A minibinder against a SUKH superfamily protein from Desmospora activa

The target is a SUKH superfamily protein from Desmospora activa, or possibly one domain of it.

Target sequence: MQWENGEKLDDHLIREMERYFGFRLPLDFVNVVKQYDGGRPVQYFFDYDRRKRVMFGELLSFNPNKKFNAVSAYGSLYEDEDIELPKELVPFALDPAGNLYCFDYSQDNIRPSVVFVDHEGSEDVDYICDTFTDLVNKLYLDR

Starting binder, 75 residues: MKRKRKIKYILQILQYFADRPPTDNPDYLRQQVKSLERDMKRFGLPFQERSGRNYTPEKVKEEIKNVIKRLEKLL

Predicted structure:
């Protein structure tokens, strides 16, 4: 996969973000973020369940020094007191509308799944796939 | 209070998109405009529908900035 607009990110800053969230980030994700923090994939459609041409957007920044980063997005998951989400969600990407793709550590604190969370407060956590690499392999360009 | 917190989060996301390098991907741009329309409708604000669906990165960025200004008035 080719990534656009990403920045290199030092391992030390990635470990700082892991300490904040309390989880190790998946190695396949770390390998991408080290080179393409905040990057956009050149293939961005995918299908899951019965939904077609769902749009991936871009990676959130895992640089703690950025004005908007994964911590900013994490805070937004819990702003509405009436919404009950697992506390073990780590946002890692956005769609073009600002909805979140998250690693879900609620069932396995070492090997998270990939889920989608609507920022409009619907509280639906949609399972997408098992790994970051599985998600990337689902991406296609409109043919 | 909940309404204002949601508006503040939406503004944070919109400011982030306004500050990002532009994309010329027409599908991405179309989804951003649809999202702006949904945000404005959610808060009971008018959003001008445009004939012609040829969005440029510059035009979409201008629309994001206009929506930011209008949502800020609700705080």
């Amino acid at each position: 996969m080719q990534w656009e607009n990403g920045e290199k990110l030092d391992d030390h800053l990635i470990r700082e973000m892991e300490r904040y969230f309390g989880f190790r980030l998946p190695l396949d994700f770390v390998n991408v973020v080290k080179q393409y923090d905040g990057g956009r994939p050149v293939q961005y459609f995918f299908d899951y369940d019965r939904r077609k041409r769902v749009m991936f957007g871009e990676l959130l920044s895992f640089n703690p020094n950025k004005k908007f980063n994964a911590v900013s997005a994490y805070g937004s998951l819990y702003e509405d007191e009436d919404i009950e989400l697992p506390k073990e969600l780590v946002p890692f990407a956005l769609d073009p509308a600002g909805n979140l793709y998250c690693f879900d550590y609620s069932q396995d604190n070492i090997r998270p799944s990939v889920v989608f969370v609507d920022h409009e407060g619907s509280e639906d956590v949609d399972y997408i796939c098992d790994t970051f690499t599985d998600l990337v392999n689902k991406l296609y360009l409109d043919r | 209070m909940k309404r204002k917190r949601k508006i503040k989060y939406i503004l944070q996301i919109l400011q982030y998109f306004a500050d990002r390098p532009p994309t010329d991907n027409p599908d991405y741009l179309r989804q951003q405009v649809k999202s702006l329309e949904r945000d404005m409708k959610r808060f009971g604000l008018p959003f001008q529908e445009r004939s012609g669906r040829n969005y440029t990165p510059e035009k979409v960025k201008e629309e994001i900035k206009n929506v930011i200004k209008r949502l800020e008035k609700l705080l």

The site on the target combines nonpolar side chains, including Phe45, Met55, Phe68, Leu94 and Pro96, with polar and charged ones such as Arg40, Glu58, Ser76 and Glu120. The starting binder reaches it mainly through two helices and the loop between them. Its first helix runs past the target's Ser76, Phe68 and Leu94, the loop passes Arg40 and Tyr44, and the second helix crosses Met55, Pro96 and Ala97.

Nothing here is measured at the bench; all structures and outcomes are computed predictions. Each mutant is built on the current lead, initially the starting design, and compared with it.

1. F17Y, P21L and P22F together are predicted to make the binder far looser than the current lead. In the lead, Phe17 rests against the target's Leu94, Pro96 and Gly98, while the two loop prolines lie by target Arg40, with Pro21 also meeting target Asn5. The mutant cannot be placed reliably, so its contacts are unknown. A hydroxyl in a nonpolar patch or a floppier loop could each be responsible.

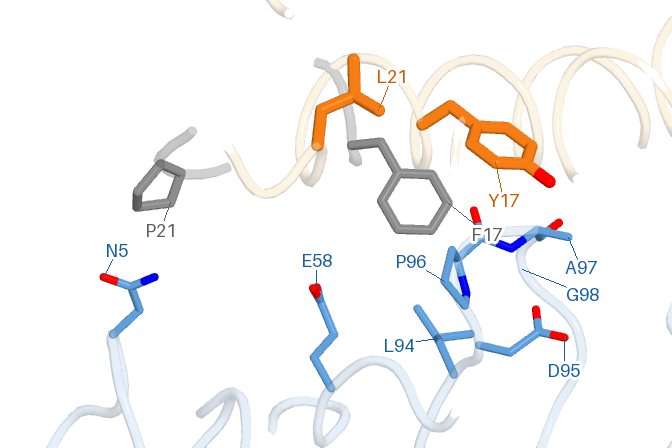
F17Y and P21L, overlaid on the earlier pose near target Asn5, Leu94 and Pro96, with old side chains gray, new ones orange and target residues blue. Only one of the repeated predictions is pictured each time, with dashes for its possible hydrogen bonds; the text goes by what most predictions agree on, which may be fewer bonds.

2. Following L11I, predicted binding is essentially unaltered. Neither leucine nor isoleucine at this first-helix position keeps a lasting contact with the target, which probably explains the indifference. The change is not kept.

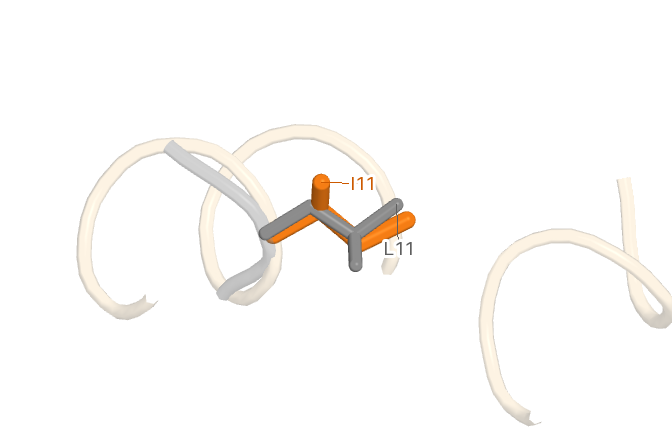
L11I, with no target residue near enough to be drawn.

3. Versus the current lead, the R42N mutant is expected to be about as good a binder. Arg42, on the binder's second helix, hydrogen-bonds to the backbone of target Glu120, whereas the shorter asparagine only grazes that residue. The bond appears dispensable, and the lead stays as it is.

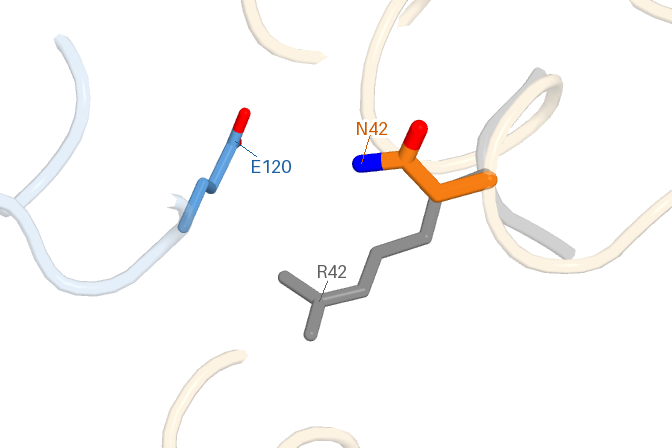
R42N beside target Glu120.

4. With Q31V, S35G and R42N, all on the second helix, the modelled association improves. Binder Val31 keeps the glutamine's contact with target Pro96 and adds Met55, a good match for a small nonpolar side chain. Gly35 largely gives up the serine's contact with target Ala97, and Asn42 now hydrogen-bonds to target Glu120. Binder Arg38 also gains a salt bridge to target Asp118. R42N does little alone, so the gain presumably needs one or both of its companions. All three are carried forward.

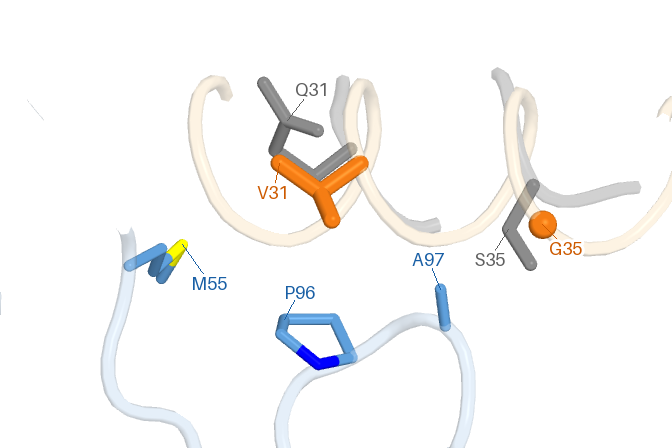
Q31V and S35G with target Met55, Pro96 and Ala97.

5. Here D27E, Q32R and G35Y are examined, and predicted binding is diminished. On the second helix, Glu27 gains a salt bridge to target Arg53 but lacks the aspartate's hydrogen bond to Tyr44 and contact with Met55. Binder Arg32 only brushes target Pro96, where the glutamine sits snugly. Tyr35 lies against target Ala97, and binder Arg38 loses its bridge to target Asp118. The losses seem to outweigh the gains, though no single change can be blamed.

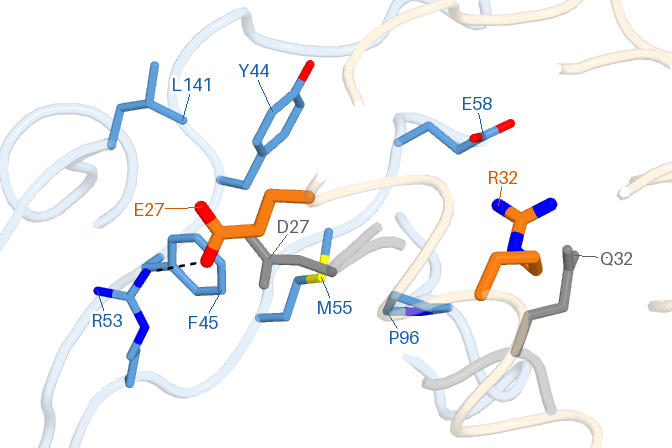
D27E and Q32R among target Tyr44, Phe45, Arg53, Met55 and Pro96.

6. Against the target, F17R makes for a worse predicted binder. The arginine hydrogen-bonds to the backbone of target Pro96 and Ala97, but the phenyl ring's packing against Leu94, Pro96 and Gly98 is gone. Binder Tyr28 also loses its hydrogen bond to target Glu58. New polar bonds apparently do not repay the cost of putting a charge where a ring covers nonpolar surface.

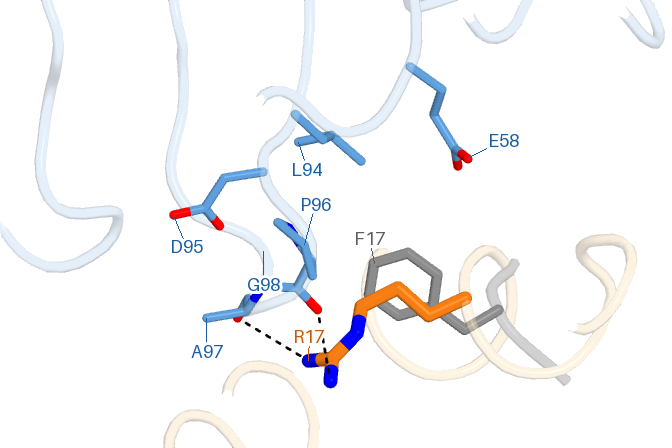
F17R with target Leu94, Pro96, Ala97 and Gly98.

7. Q12K, N25T and Y28L are predicted to loosen binding relative to the current lead. Binder Lys12 stays on target Phe68 and adds a hydrogen bond to Ser76, but Thr25, in the loop, loses the asparagine's bond to target Tyr44. Binder Leu28 still covers target Met55 and Pro96, without the tyrosine's reach to Arg40 or its hydrogen bond to Glu58. These losses are plausible causes, although the three changes cannot be separated.

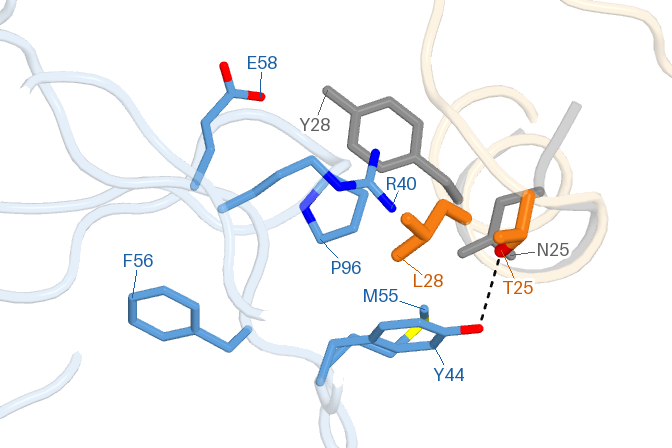
Y28L and N25T near target Arg40, Tyr44, Met55, Glu58 and Pro96.

8. Following D27Y, computed binding is about the same. The tyrosine keeps the aspartate's contacts with target Phe45 and Met55, and trades a hydrogen bond to target Tyr44 for one to Asp142. Binder Arg5 also picks up the backbone of target Glu79. The exchange looks roughly even, and the lead retains Asp27.

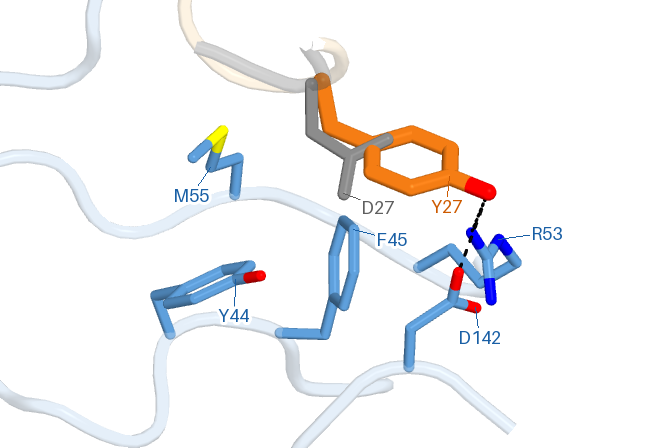
D27Y with target Tyr44, Phe45, Met55 and Asp142.

9. Versus the current lead, the K2S mutant is predicted to be the stronger binder. This residue, in the binder's N-terminal loop, hardly engages the target: lysine skims Asp82 and serine skims Asp80. Its own contacts therefore do not explain the result. The benefit may be indirect, since binder Arg5 now settles against target Asp80 and binder Gln12 bonds to the backbone of target Ser72. K2S joins the lead.

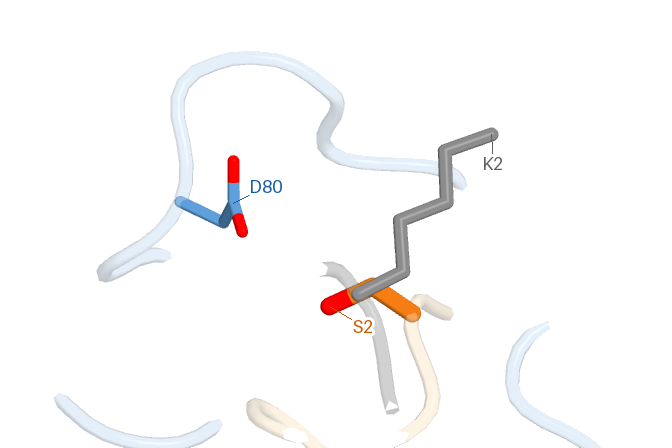
K2S near target Asp80, with the old binder overlaid on the new pose.

10. With Q12E and T23W, the modelled association improves. In the binder's connecting loop, Thr23 scarcely reaches target Arg40, whereas tryptophan lies against both Arg40 and Met55. A broad indole suits both a guanidinium group and a methionine. Binder Glu12 keeps target Phe68 and the hydrogen bond to Ser76 but leaves Ser72, and binder Tyr28 lets go of target Arg40 and Glu58. The added packing is an attractive explanation, but neither change is tested alone. Both are carried forward.

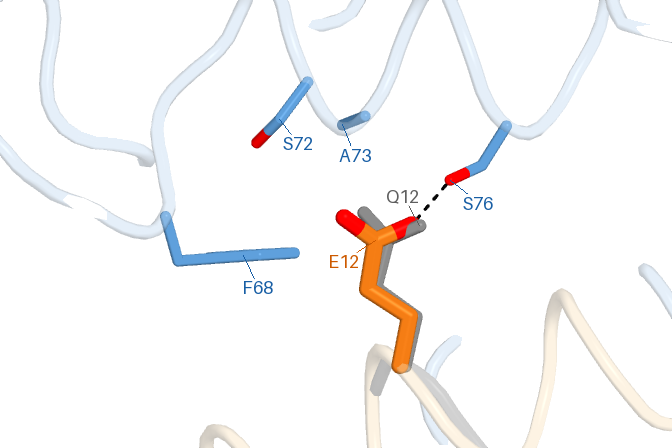
Q12E with target Phe68, Ser72, Ala73 and Ser76.

11. Here the changes are R5T and Q32V, and predicted binding is greatly diminished. On the first helix, Thr5 remains against target Asp80 and hydrogen-bonds to it, replacing the arginine's bond to the backbone of target Ser76. Binder Val32 contacts target Pro96 as the glutamine does. Such modest differences do not account for so large a drop.

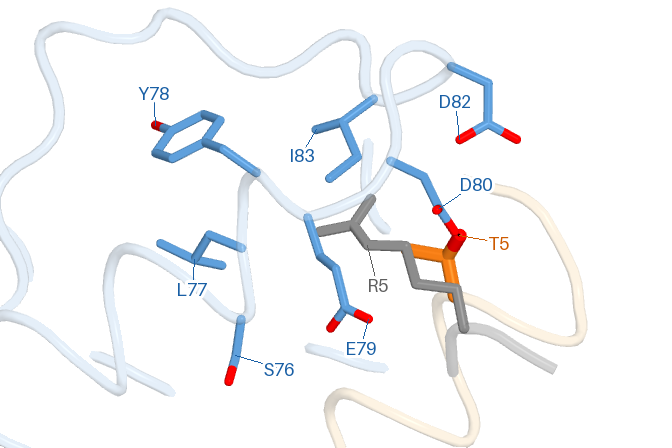
R5T near target Ser76, Glu79 and Asp80.

12. Against the target, R5T, Y16H and Q32V make for a far worse predicted binder. Tyr16, on the binder's first helix, spans target Glu58, Phe68 and Leu94; the smaller histidine keeps Phe68 and hydrogen-bonds to Glu58 but misses Leu94. Binder Thr5 and Val32 still meet target Asp80 and Pro96, respectively, and new hydrogen bonds elsewhere bring no rescue. Since that pair already fares badly, the histidine's share is unclear.

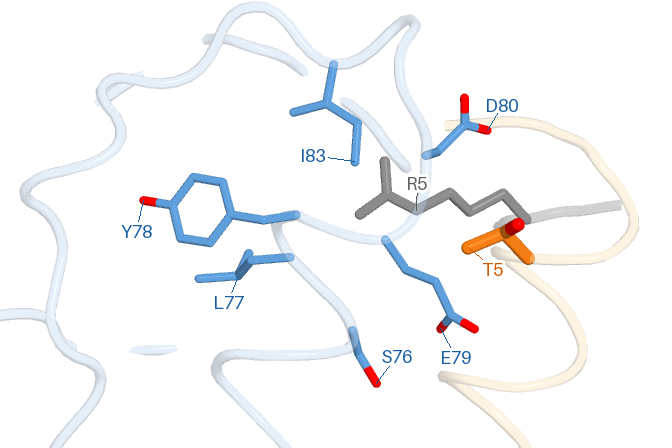
R5T alongside target Ser76, Asp80 and Ile83.

13. Y16I, W23D and D39T are expected to make the binder much looser than the current lead. Of the tyrosine's target partners, Ile16 retains only Phe68. Binder Asp23 forms a salt bridge with target Arg40 but leaves Met55. On the second helix, Thr39 replaces a like-charge approach to target Glu120 with a hydrogen bond, while losing the bond to His119. The charges look better matched, which suggests that lost aromatic packing may count for more.

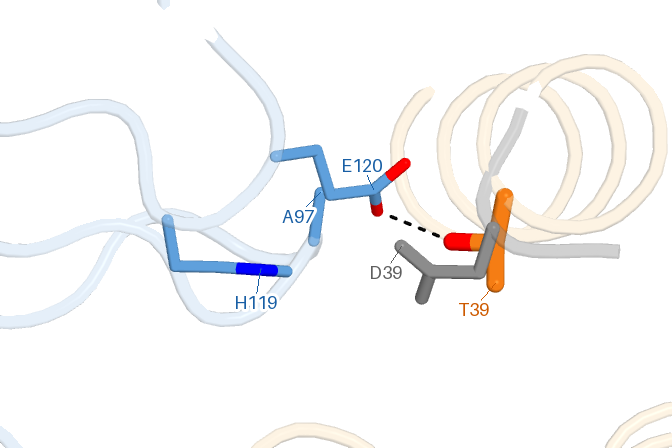
D39T with target Ala97, His119 and Glu120.

14. Following Y16H and W23K, predicted binding is reduced. Binder His16 again bonds to target Glu58 and falls short of Leu94. Lys23 finds a salt bridge to target Glu4 and a hydrogen bond to the Pro41 backbone, but abandons Met55 and brings a positive charge beside Arg40. Binder Met1, Arg5 and Tyr9 lose hydrogen bonds too. Exchanging these two large aromatics for polar contacts again seems a poor trade.

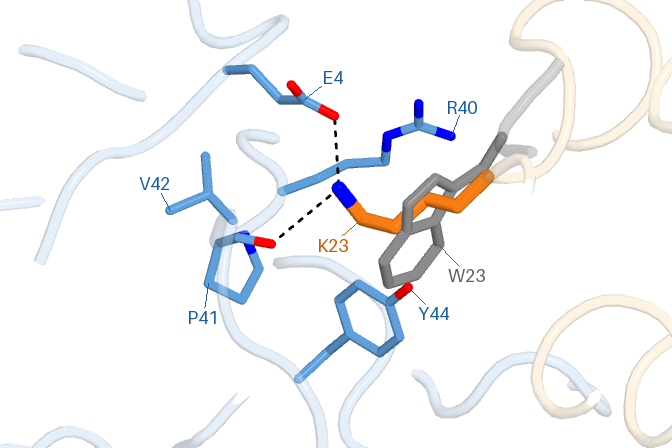
W23K near target Glu4, Arg40, Pro41 and Tyr44, with the old binder overlaid on the new pose.

15. Versus the current lead, the mutant with R5L and F17L is predicted to be the weaker binder. Leu5 holds neither of the arginine's contacts with target Ser76 and Asp80. Leu17 only skirts target Pro96, Ala97 and Gly98 and no longer meets Leu94, while binder Tyr9 loses its bond to the backbone of target Gly98. Hydrophobicity alone may not replace the ring at position 17, although the loss at position 5 could also contribute.

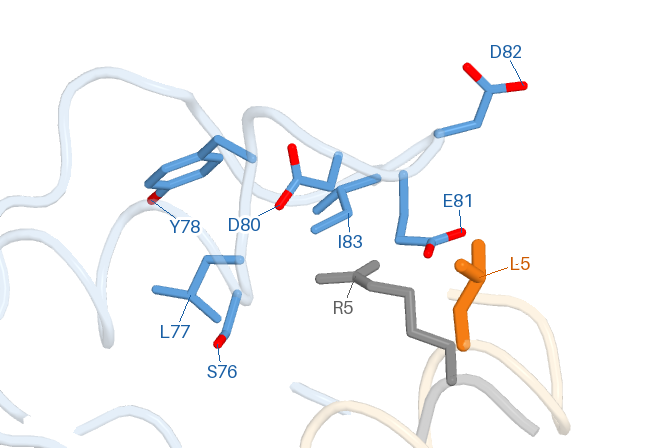
R5L near target Ser76, Asp80 and Asp82.

16. With Q32V alone, the modelled association deteriorates sharply. Both side chains contact target Pro96, but elsewhere binder Trp23 comes away from target Arg40 and Met55, and binder Asp27 also leaves Met55. Beta-branched valine is less comfortable in a helix and may disturb how the second helix and adjoining loop sit. This change could by itself account for mutants 11 and 12, although those particular contact losses do not appear there, so the mechanism is uncertain.

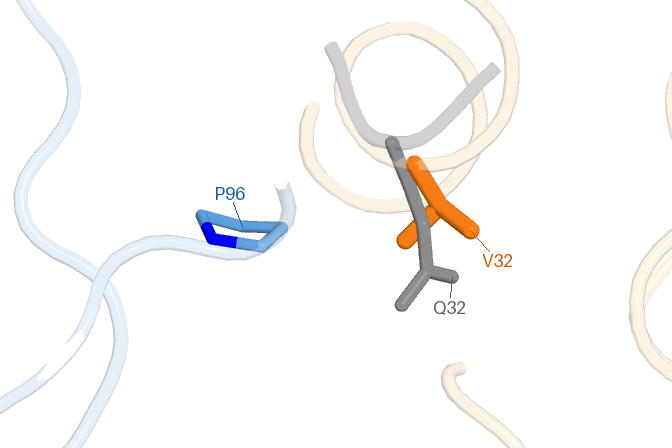
Q32V beside target Pro96.

17. Here Y9S, F17M and D27Y are combined, and predicted binding is greatly diminished. The binder adopts a different pose. Its Tyr9 normally lies against target Ser76, Leu100 and His119 and bonds to the Gly98 backbone, whereas serine holds on to nothing. Met17 now meets target Glu16, and Tyr27 moves to the target's Val71, Ser72, Gly75 and Glu79. D27Y is tolerated in an earlier lead, so removal of the two first-helix rings is the likelier cause.

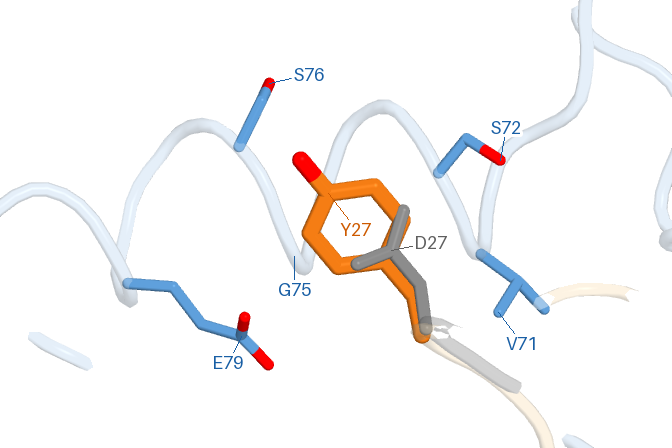
D27Y near target Val71, Ser72, Gly75 and Glu79, with the old binder overlaid on the new pose.

18. Against the target, R5T alone makes for an essentially unchanged predicted binder. Threonine keeps the contact with target Asp80 and hydrogen-bonds to it in place of the Ser76 backbone, while binder Tyr28 regains its bond to target Glu58. This supports Q32V as the damaging change in mutant 11. R5T is not kept.

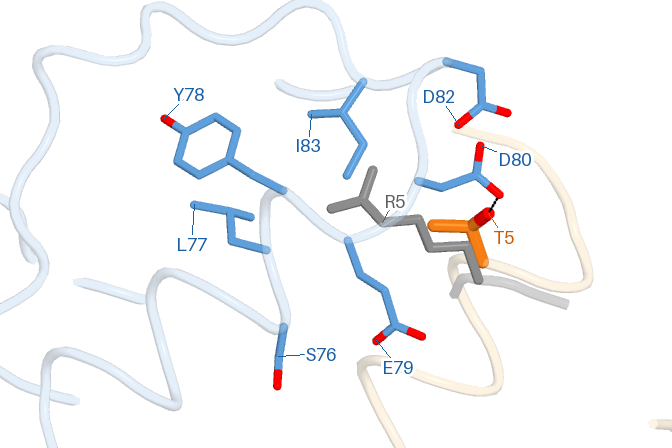
R5T with target Ser76, Glu79, Asp80 and Ile83.

The best design overall is mutant 10, which carries K2S, Q12E, T23W, Q31V, S35G and R42N. It is predicted to bind far better than the start, and its interface is modelled with confidence.

Final sequence: MSRKRKIKYILEILQYFADRPPWDNPDYLRVQVKGLERDMKNFGLPFQERSGRNYTPEKVKEEIKNVIKRLEKLL

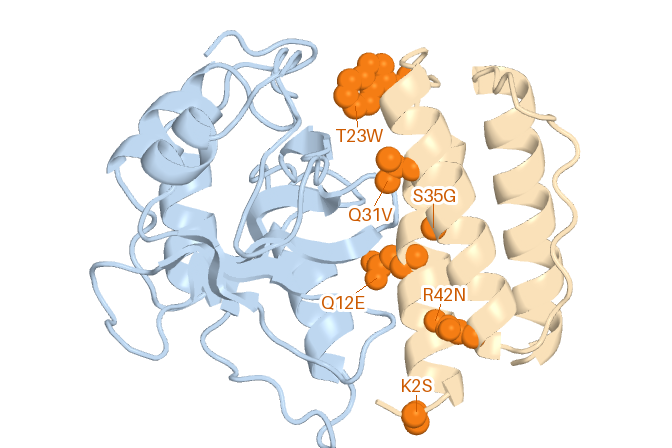
The whole final complex, with the target pale blue, the binder pale orange and side chains that differ from the start as orange spheres.

The predictions favor a binder whose first helix presents an aromatic face: Tyr9 against target Ser76, Leu100 and His119, Tyr16 against target Glu58, Phe68 and Leu94, and Phe17 against target Leu94, Pro96 and Gly98. The evidence is most direct for Phe17, the only one of the three replaced on its own. They also favor covering target Met55 and its neighbors, with binder Trp23 reaching Arg40 and binder Tyr28 and Val31 reaching Pro96, though these preferences come from combined changes. Binder position 32 does best as glutamine among the residues tried.

Around this core, the favored design has a small serine at position 2 and polar links from binder Glu12 to target Ser76, Asn25 to target Tyr44, and Arg38 to target Asp118 and Glu120. There is some latitude, as the binder tolerates threonine at 5, isoleucine at 11, tyrosine at 27 and either arginine or asparagine at 42. The predictions argue against valine at 32, arginine at 17, and combinations that replace the interface rings with smaller or charged side chains, even when these bring new hydrogen bonds or salt bridges.